# Side-Chain Replacements in a Nanobody Against a Phosphopantetheine-Binding Protein

The target was a phosphopantetheine-binding protein from a *Caulobacter* species, or possibly one domain of that protein.

Target sequence: MSAQAMVKQDGGQDSVRRVLALVDAMLARKQRPAAAPDGDLREAGLSSLDTVNLMLAVEGEFDLFLPQDEMTPENFRSAEAIARLVERVA

Starting nanobody, numbered sequentially along the chain: QVQLQESGGGLVQAGGSLRLSCAASGRTSSILAMGWFRQAPGKEREFVAAIDLDNGVTYDADSVKGRFAISRDNAKNTVYLQMNSLKPEDTAVYYCAARVLVEDDGEYSLKDYWGQGTQVTVSS

Predicted structure:
Amino acid sequence: MSAQAMVKQDGGQDSVRRVLALVDAMLARKQRPAAAPDGDLREAGLSSLDTVNLMLAVEGEFDLFLPQDEMTPENFRSAEAIARLVERVA
Amino acid sequence: QVQLQESGGGLVQAGGSLRLSCAASGRTSSILAMGWFRQAPGKEREFVAAIDLDNGVTYDADSVKGRFAISRDNAKNTVYLQMNSLKPEDTAVYYCAARVLVEDDGEYSLKDYWGQGTQVTVSS
């Protein structure tokens, strides 16, 4: 069996899963349902302060320091948007 | 609202060491993190190191891992960058930055403040 038979895991899907874990932990503490990967996080119930805390949690999870100009409402609108940001910055 | 003053830059031979300092003043209680960026001539500004001022967790760029170390004083208003095993490619203007929690009409966000920079020159 050759090495080419191994299926490489998509890093983008791993990033989405890890971001969803952070988001859903925060939503669970607020007694709210888990978020869809593309779901708007403010509509899901995260406040602006929750979003700041999420930004910090993402930095810790992925061992990175996000540039200020990337910390935008658009980049933090959903778990998928955050994952795209992480993949772009890392 | 936050002012940053860098010091400790200068000329050093390759293999040498320098220690940069950055003192924060103003509304320092809202600073969540402080760090260092650098910009060489003709290049974009790049991240070097940062420290979370609440829990002390540090972040380092791969290019400086094992050679540079960020730390803070007990008052959490001054950070240091210890720079060891310096190379000519470390030559740059080094900028201190502070990441501040800001609130406007009930909405929280993050804002970065920057120092004026200090020159580090590493000669071969």
């Amino acid at each position: 069996m050759s090495a080419q038979a191994m299926v490489k895991q998509d890093g983008g899907q791993d990033s989405v899963r890890r971001v969803l874990a952070l988001v859903d932990a925060m939503l669970a503490r607020k007694q709210r349902p888990a978020a869809a990967p593309d779901g708007d996080l403010r509509e899901a119930g995260l406040s602006s302060l929750d979003t700041v805390n999420l930004m910090l949690a993402v930095e810790g999870e992925f061992d990175l320091f996000l540039p200020q100009d990337e910390m935008t409402p658009e980049n933090f609108r959903s778990a998928e948007a955050i994952a795209r940001l992480v993949e772009r910055v890392a | 609202q936050v002012q940053l003053q860098e010091s400790g830059g200068g000329l050093v031979q390759a293999g040498g060491s320098l220690r940069l300092s950055c003192a924060a003043s103003g509304r320092t209680s809202s600073i969540l993190a402080m760090g260092w960026f650098r910009q060489a001539p003709g290049k974009e500004r790049e991240f070097v190191a940062a420290i979370d001022l609440d829990n002390g967790v540090t972040y380092d760029a791969d290019s400086v891992k094992g050679r540079f170390a960020i730390s803070r004083d007990n008052a959490k208003n001054t950070v240091y960058l210890q720079m060891n095993s310096l190379k000519p490619e470390d030559t740059a203007v080094y900028y201190c930055a502070a990441r501040v929690l800001v609130e406007d009409d009930g909405e929280y966000s993050l804002k970065d403040y920057w120092g004026q920079g200090t020159q580090v020159t590493v000669s071969s």

All structures and binding changes described here were computed from modelled interfaces, not measured.

## 1. L101R + G106I

L101R + G106I amounted to a large downgrade in predicted binding relative to the starting design, which served as the baseline. In the binder's CDR3, Leu101 had packed against target Val52, while Gly106 only grazed target Ser48. The mutant yielded no reliable complex. A charged arginine may have suited the nonpolar valine poorly, or isoleucine may have restricted a loop that needed glycine's flexibility.

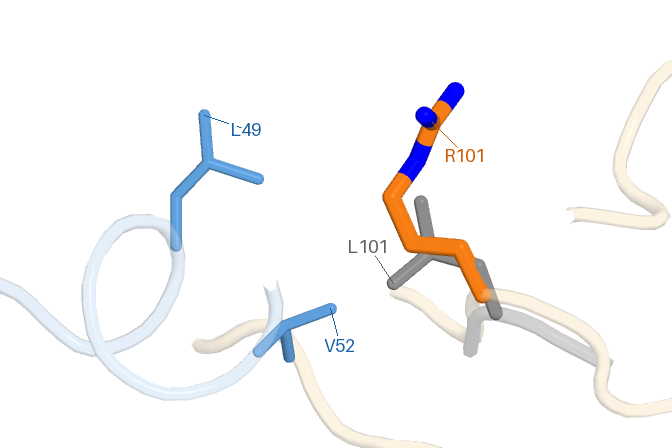
L101R near target Leu49 and Val52, with the old side chain in gray, the new one in orange and target residues in blue. Here and below, any dashes link polar atoms that lie close in one sampled model; the text follows the consensus of the predictions, so the two can differ.

## 2. R99Y

When R99Y was present, the binder's predicted hold loosened sharply. Arg99 of CDR3 had formed a salt bridge with target Glu59, hydrogen-bonded to the backbone of target Leu66, and packed against target Phe65 and Met71. With tyrosine, the model could not place the binder confidently. The site probably called for a flexible chain with a positive tip, and a rigid, neutral ring offered neither.

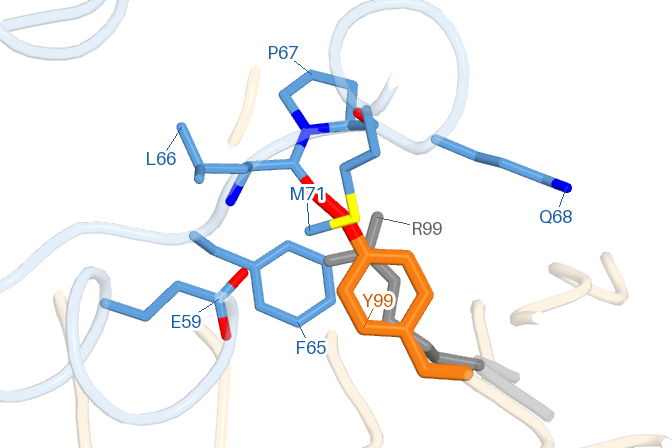
R99Y among target Glu59, Phe65, Leu66 and Met71.

## 3. L32V + S109G

L32V + S109G made the nanobody bind no differently in the model, and the baseline was retained. In CDR1, Val32 packed against target Leu56, which leucine had only brushed. Position 109 in CDR3 stayed at the fringe of target Val52, and binder Tyr59 gained packing against target Glu59 and Asp63. These added contacts brought no evident net benefit.

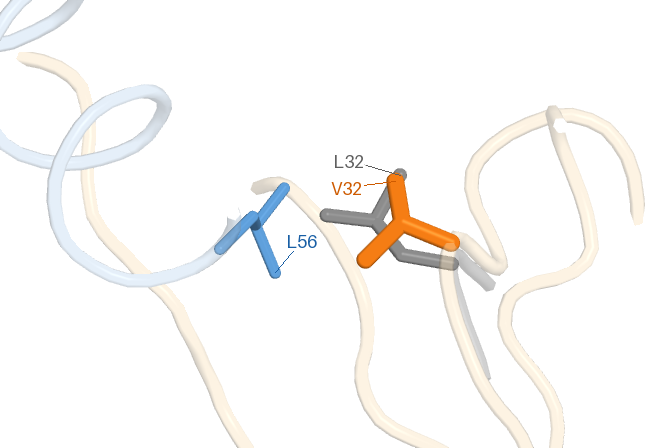
L32V beside target Leu56.

## 4. Y108G

As a result of Y108G, much predicted affinity was lost. Tyr108 of CDR3 had packed against target Ser48 and Leu49 while its backbone hydrogen-bonded to Ser48. The mutant had no dependable binding orientation. Glycine can still make backbone hydrogen bonds, so the likelier causes were the missing side-chain packing and a more mobile loop.

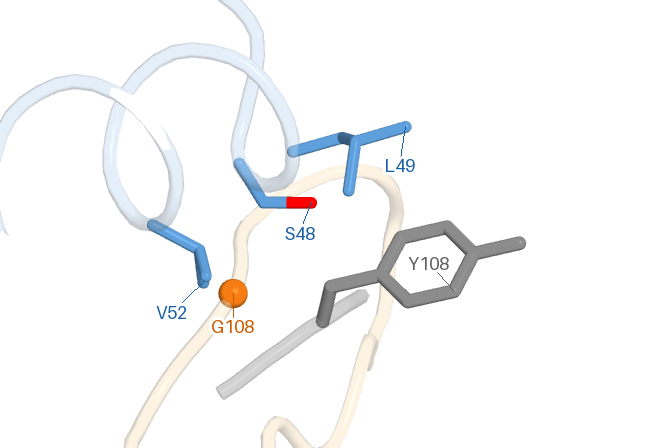
Y108G, superimposed on the baseline pose, near target Ser48, Leu49 and Val52.

## 5. A50F + R99T + D112S

With A50F + R99T + D112S, modelled binding came out far weaker than for the baseline. Ala50 of CDR2 had packed against target Phe65, and Asp112 of CDR3 had met target Gln68 through packing and a backbone hydrogen bond. No convincing complex emerged. Threonine could not reproduce the Arg99 salt bridge, and Phe50 may have crowded the target's ring, but the effects could not be separated.

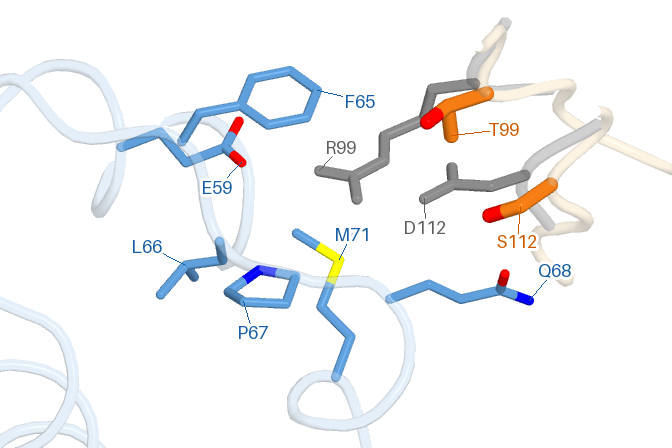
R99T + D112S, superimposed on the baseline pose, near target Glu59, Phe65, Gln68 and Met71.

## 6. R99L + Y108H

R99L + Y108H represented a severe setback for predicted binding. Both CDR3 positions had made direct contacts, and the mutant's placement was uncertain. Leucine retained a hydrocarbon surface at position 99 but could neither pair with target Glu59 nor donate a side-chain hydrogen bond. This agreed with a need for positive charge there, although the smaller, more polar His108 might also have packed poorly against target Leu49.

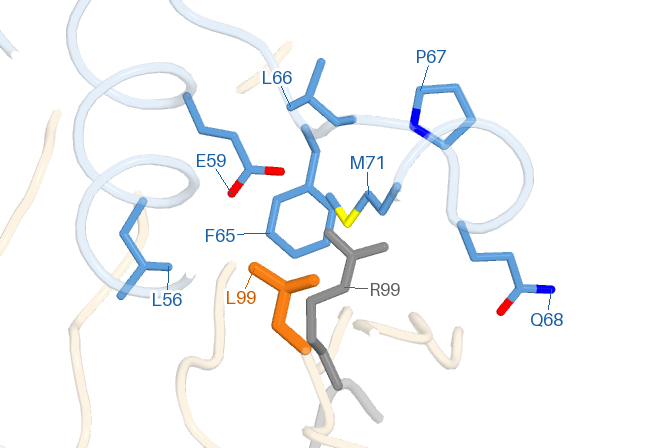
R99L among target Glu59, Phe65, Leu66 and Met71.

## 7. Y108L + L110K + D112L

Once Y108L + L110K + D112L was introduced, the computed grip slackened greatly. Three contacting CDR3 residues changed together, and no trustworthy pose remained. Leu110 had lain against target Val52 and Met71, a nonpolar setting where lysine's charge would be costly to bury. That made L110K a plausible cause, though not an isolated one.

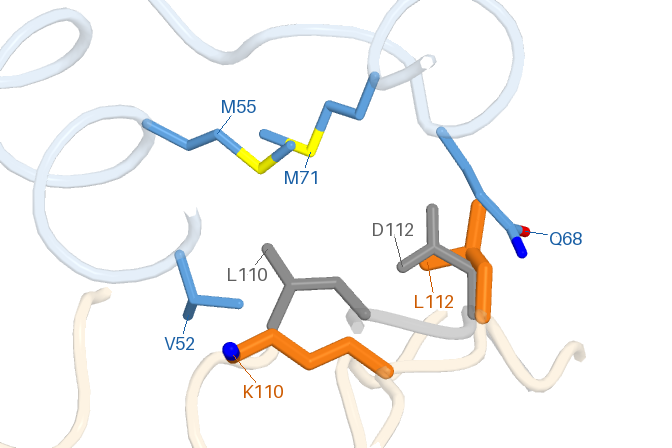
L110K + D112L, superimposed on the baseline pose, near target Val52, Met55, Gln68 and Met71.

## 8. Y59W + R99K

Y59W + R99K made the nanobody bind better in the model, and this mutant became the baseline. Tyr59 of CDR2 had only skimmed target Glu59, Gly60 and Asp63. Tryptophan packed against all three and hydrogen-bonded to the backbone of target Glu59 and Leu64. Lys99 preserved arginine's salt bridge, backbone hydrogen bond and packing, while also packing against target Glu59.

Elsewhere, binder Leu32 settled against target Leu56, and framework Phe47 reached target Asp63 and Leu64. The broad indole ring, with its NH donor, offered a reasonable explanation for the gain, but neither replacement was tested alone.

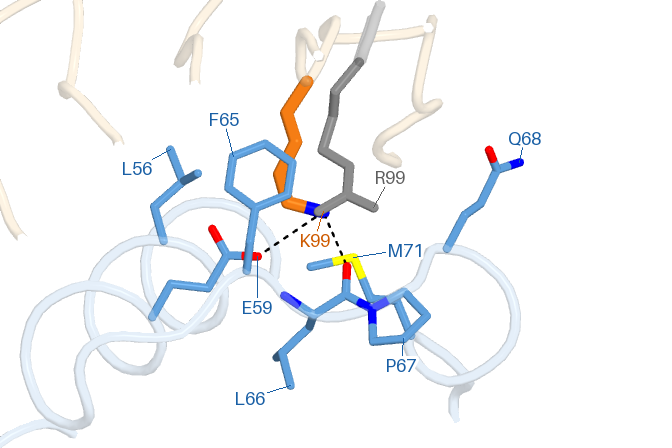
R99K among target Glu59, Phe65, Leu66 and Met71.

## 9. S109A + D112K

S109A + D112K led to a large loss of predicted affinity. Ala109, like serine, hardly reached target Val52. Lys112 kept packing against target Gln68 but preserved only one of aspartate's two hydrogen bonds to it. It gained contacts with target Phe65 and the Leu66 backbone, while binder Ala97 lost Phe65.

The contacts did not account for so large a decline. One possibility was repulsion from binder Lys99, which bonded to the backbone of the same target leucine.

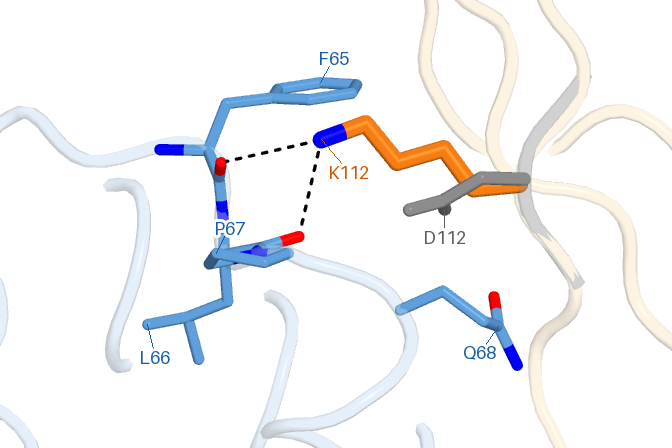
D112K beside target Phe65, Leu66, Pro67 and Gln68.

## 10. D52N

With D52N, predicted binding came out stronger than for the baseline, and the replacement was carried forward. This CDR2 position made only glancing contact with target Leu56 before and after. The one new feature, binder Asp60 approaching the like-charged target Asp63, did not explain an improvement. Asparagine has nearly aspartate's shape without its charge, so it may have eased longer-range repulsion from a surface bearing target Glu59 and Asp63.

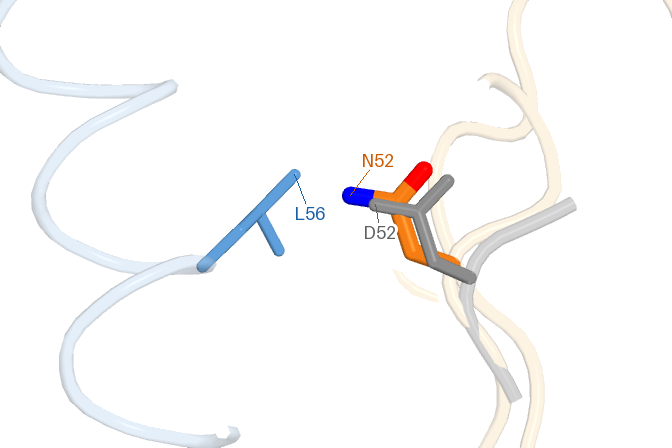
D52N near target Leu56.

## 11. N55T

N55T proved a neutral replacement for predicted binding and was not adopted here. Neither asparagine nor threonine at this CDR2 position made persistent contact with the target. Exchanging small polar residues away from the interface would be expected to matter little.

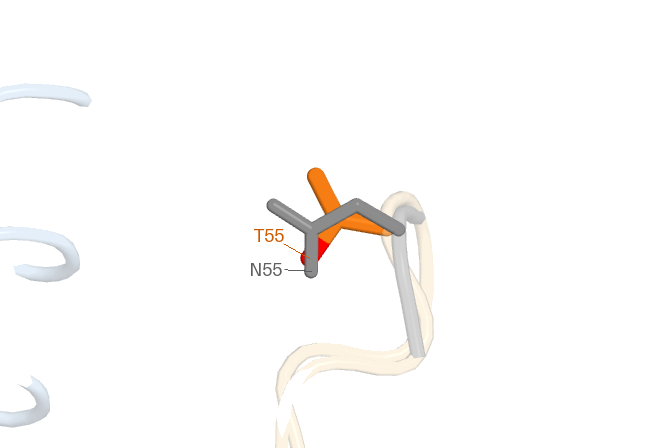
N55T, with no target residue close enough to be drawn.

## 12. L32A + N55T + D112I

When L32A + N55T + D112I was present, the modelled hold tightened, and all three replacements entered the baseline. Ile112 gave up aspartate's hydrogen bond to the backbone of target Gln68 but kept the bond from its own backbone. Its packing extended from Gln68 to target Pro67 and Met71, and binder Leu110 gained a backbone hydrogen bond to Gln68.

Meanwhile, Ala32 largely withdrew from target Leu56, binder Lys99 lost packing against target Glu59, and Leu110 lost target Met55. Thr55 remained out of contact and had been neutral alone. A hydrophobic side chain meeting proline and methionine was the most apparent benefit, although a contribution from L32A could not be excluded.

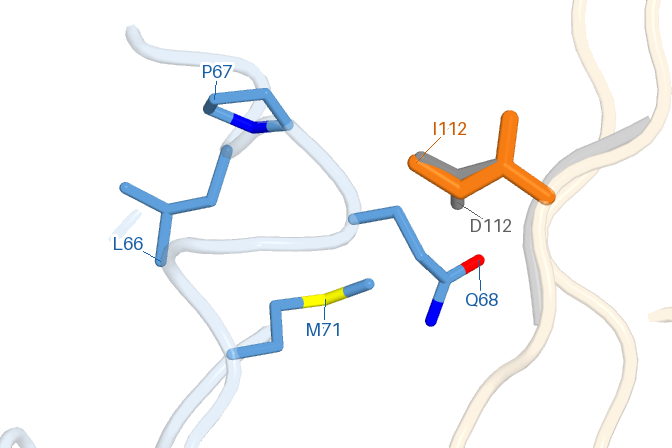
D112I beside target Pro67, Gln68 and Met71.

## 13. A97P + G106S

A97P + G106S left the nanobody binding about as well in the model, and the baseline stood. Pro97, at the base of CDR3, packed against target Phe65 as alanine had. Ser106 remained as marginal to target Ser48 as glycine. The loop apparently accommodated these small residues without gaining from them.

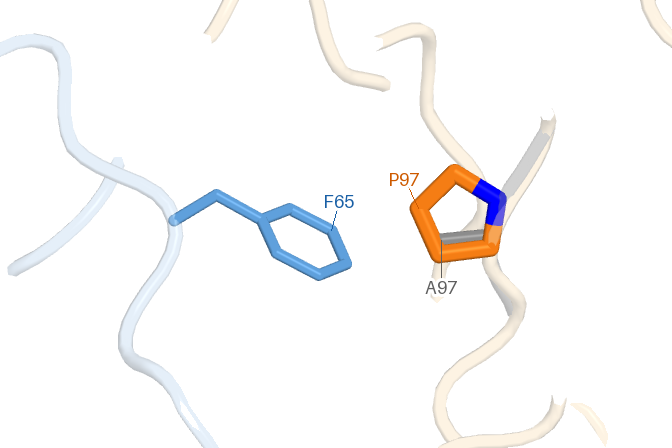
A97P beside target Phe65.

## 14. G35V + G106W + L110F

Following G35V + G106W + L110F, computed affinity fell steeply. Val35 of CDR1 packed against target Phe65, which glycine had scarcely reached, but binder Ala50 and Ala97 lost that ring. Phe110 kept target Val52 and the backbone hydrogen bond to target Gln68, while exchanging target Met71 for Leu56. Trp106 added no substantial contact despite its size.

Binder Tyr108 gained target Val52, and binder Phe47 lost target Asp63. The added bulk seemed to rearrange the packing unfavorably, but no single replacement could be blamed.

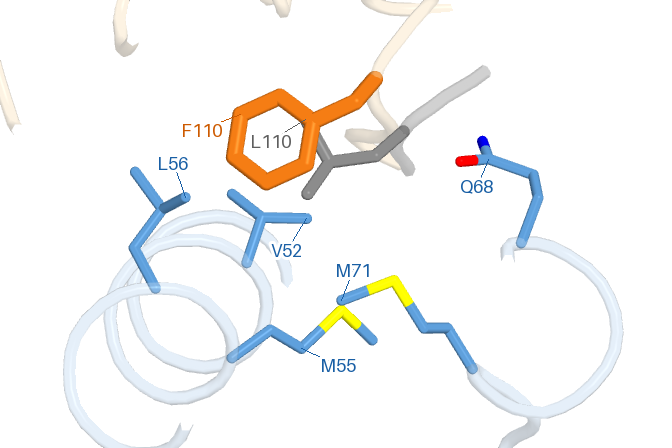
L110F among target Val52, Leu56, Gln68 and Met71.

## 15. L110I

With L110I, predicted binding came out weaker than for the baseline. Isoleucine retained the packing against target Val52 and Met71 and the backbone hydrogen bond to target Gln68, so the contacts did not explain the loss. Its branch lies closer to the backbone than leucine's, which may have worsened the fit or strained CDR3.

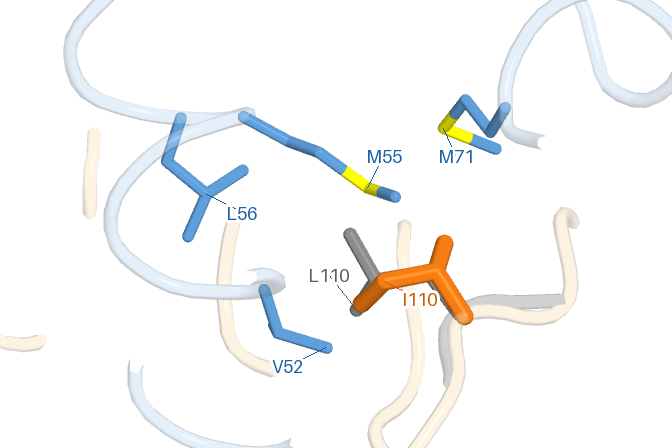
L110I among target Val52, Met55, Leu56 and Met71.

## 16. G35F + Y108T

G35F + Y108T amounted to a neutral change in modelled binding and was not retained. Thr108 reproduced tyrosine's packing against target Ser48 and Leu49 and its backbone hydrogen bond to Ser48. An aromatic ring was therefore apparently dispensable here, at least alongside Phe35.

Phe35 packed against target Glu59 and Phe65. Binder Ile112 and Trp114 also gained Phe65, whereas binder Ala50 and Ala97 lost it and Phe47 lost target Asp63. These gains and losses may have cancelled. Since this large residue was tolerated, bulk at position 35 was unlikely by itself to explain the decline of mutant 14.

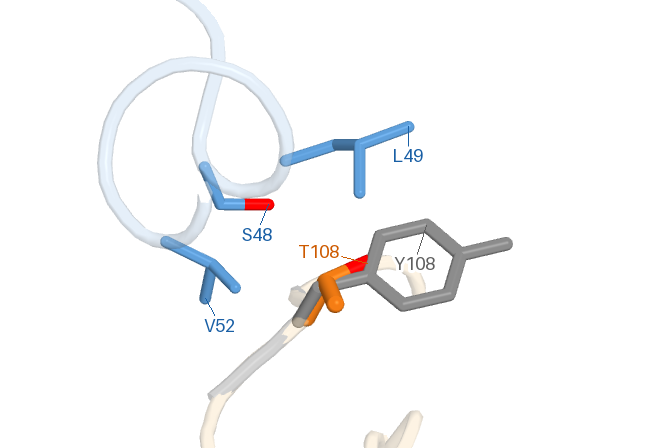
Y108T near target Ser48, Leu49 and Val52.

## 17. T55S + W59Y + K99R

When T55S + W59Y + K99R was present, the predicted hold loosened, and the baseline was kept. Ser55 stayed away from the target. Tyr59 packed against target Glu59, Gly60, Asp63 and Leu64 and hydrogen-bonded to Glu59, but lacked tryptophan's bonds to the target backbone. Arg99 maintained lysine's interactions and added a hydrogen bond to target Gln68.

Binder Ile112 gained target Phe65, but binder Phe47, Ala97 and Leu110 lost target Asp63, Phe65 and Met71, respectively. This reversal supported the value of Trp59 and Lys99 together, without separating their contributions.

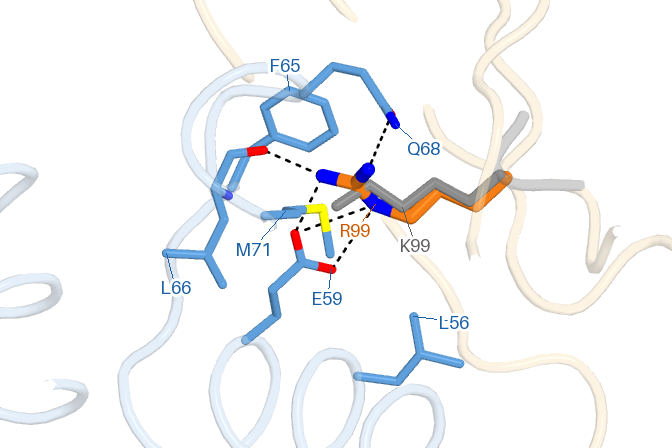
K99R among target Glu59, Phe65, Leu66, Gln68 and Met71.

## The best design and what the predictions favored

The best design was mutant 12, carrying L32A + D52N + N55T + Y59W + R99K + D112I. Its interface was modelled with confidence, and its predicted binding was far stronger than that of the starting nanobody.

Final sequence: QVQLQESGGGLVQAGGSLRLSCAASGRTSSIAAMGWFRQAPGKEREFVAAINLDTGVTWDADSVKGRFAISRDNAKNTVYLQMNSLKPEDTAVYYCAAKVLVEDDGEYSLKIYWGQGTQVTVSS

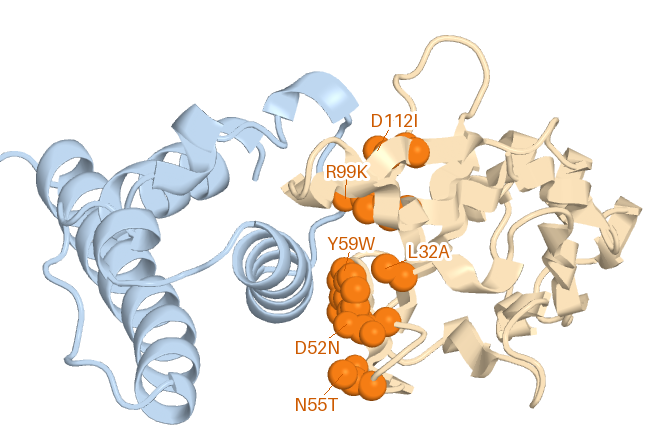
The final complex, with the target in pale blue, the binder in pale orange and side chains that differ from the start as orange spheres.

The predictions favored a nonpolar enclosure for target Phe65, supplied by binder Phe37, Phe47, Ala50 and Ala97. Beside it, position 99 needed a long, positive side chain able to reach target Glu59 and the Leu66 backbone. Lysine paired with Trp59, which hydrogen-bonded to the target backbone, was the preferred combination. Neutral asparagine was favored over aspartate at binder position 52. Nearby target Asp63 formed a salt bridge with framework Lys65 but still lay close to the like-charged binder Asp60 and Asp62.

Along CDR3, the favored design placed Leu101 against target Leu49 and Val52, Leu110 against target Val52 and Met71, and Ile112 against target Pro67, Gln68 and Met71. Position 108 appeared to need a side chain that packed against target Ser48 and Leu49, as both tyrosine and threonine did.

The predictions argued against uncharged residues at binder position 99, glycine at 108, and even the conservative change to isoleucine at 110. Positive charge at 101, 110 or 112, phenylalanine at 110 and large residues at 50 or 106 also appeared worth avoiding, although that evidence came only from combined replacements.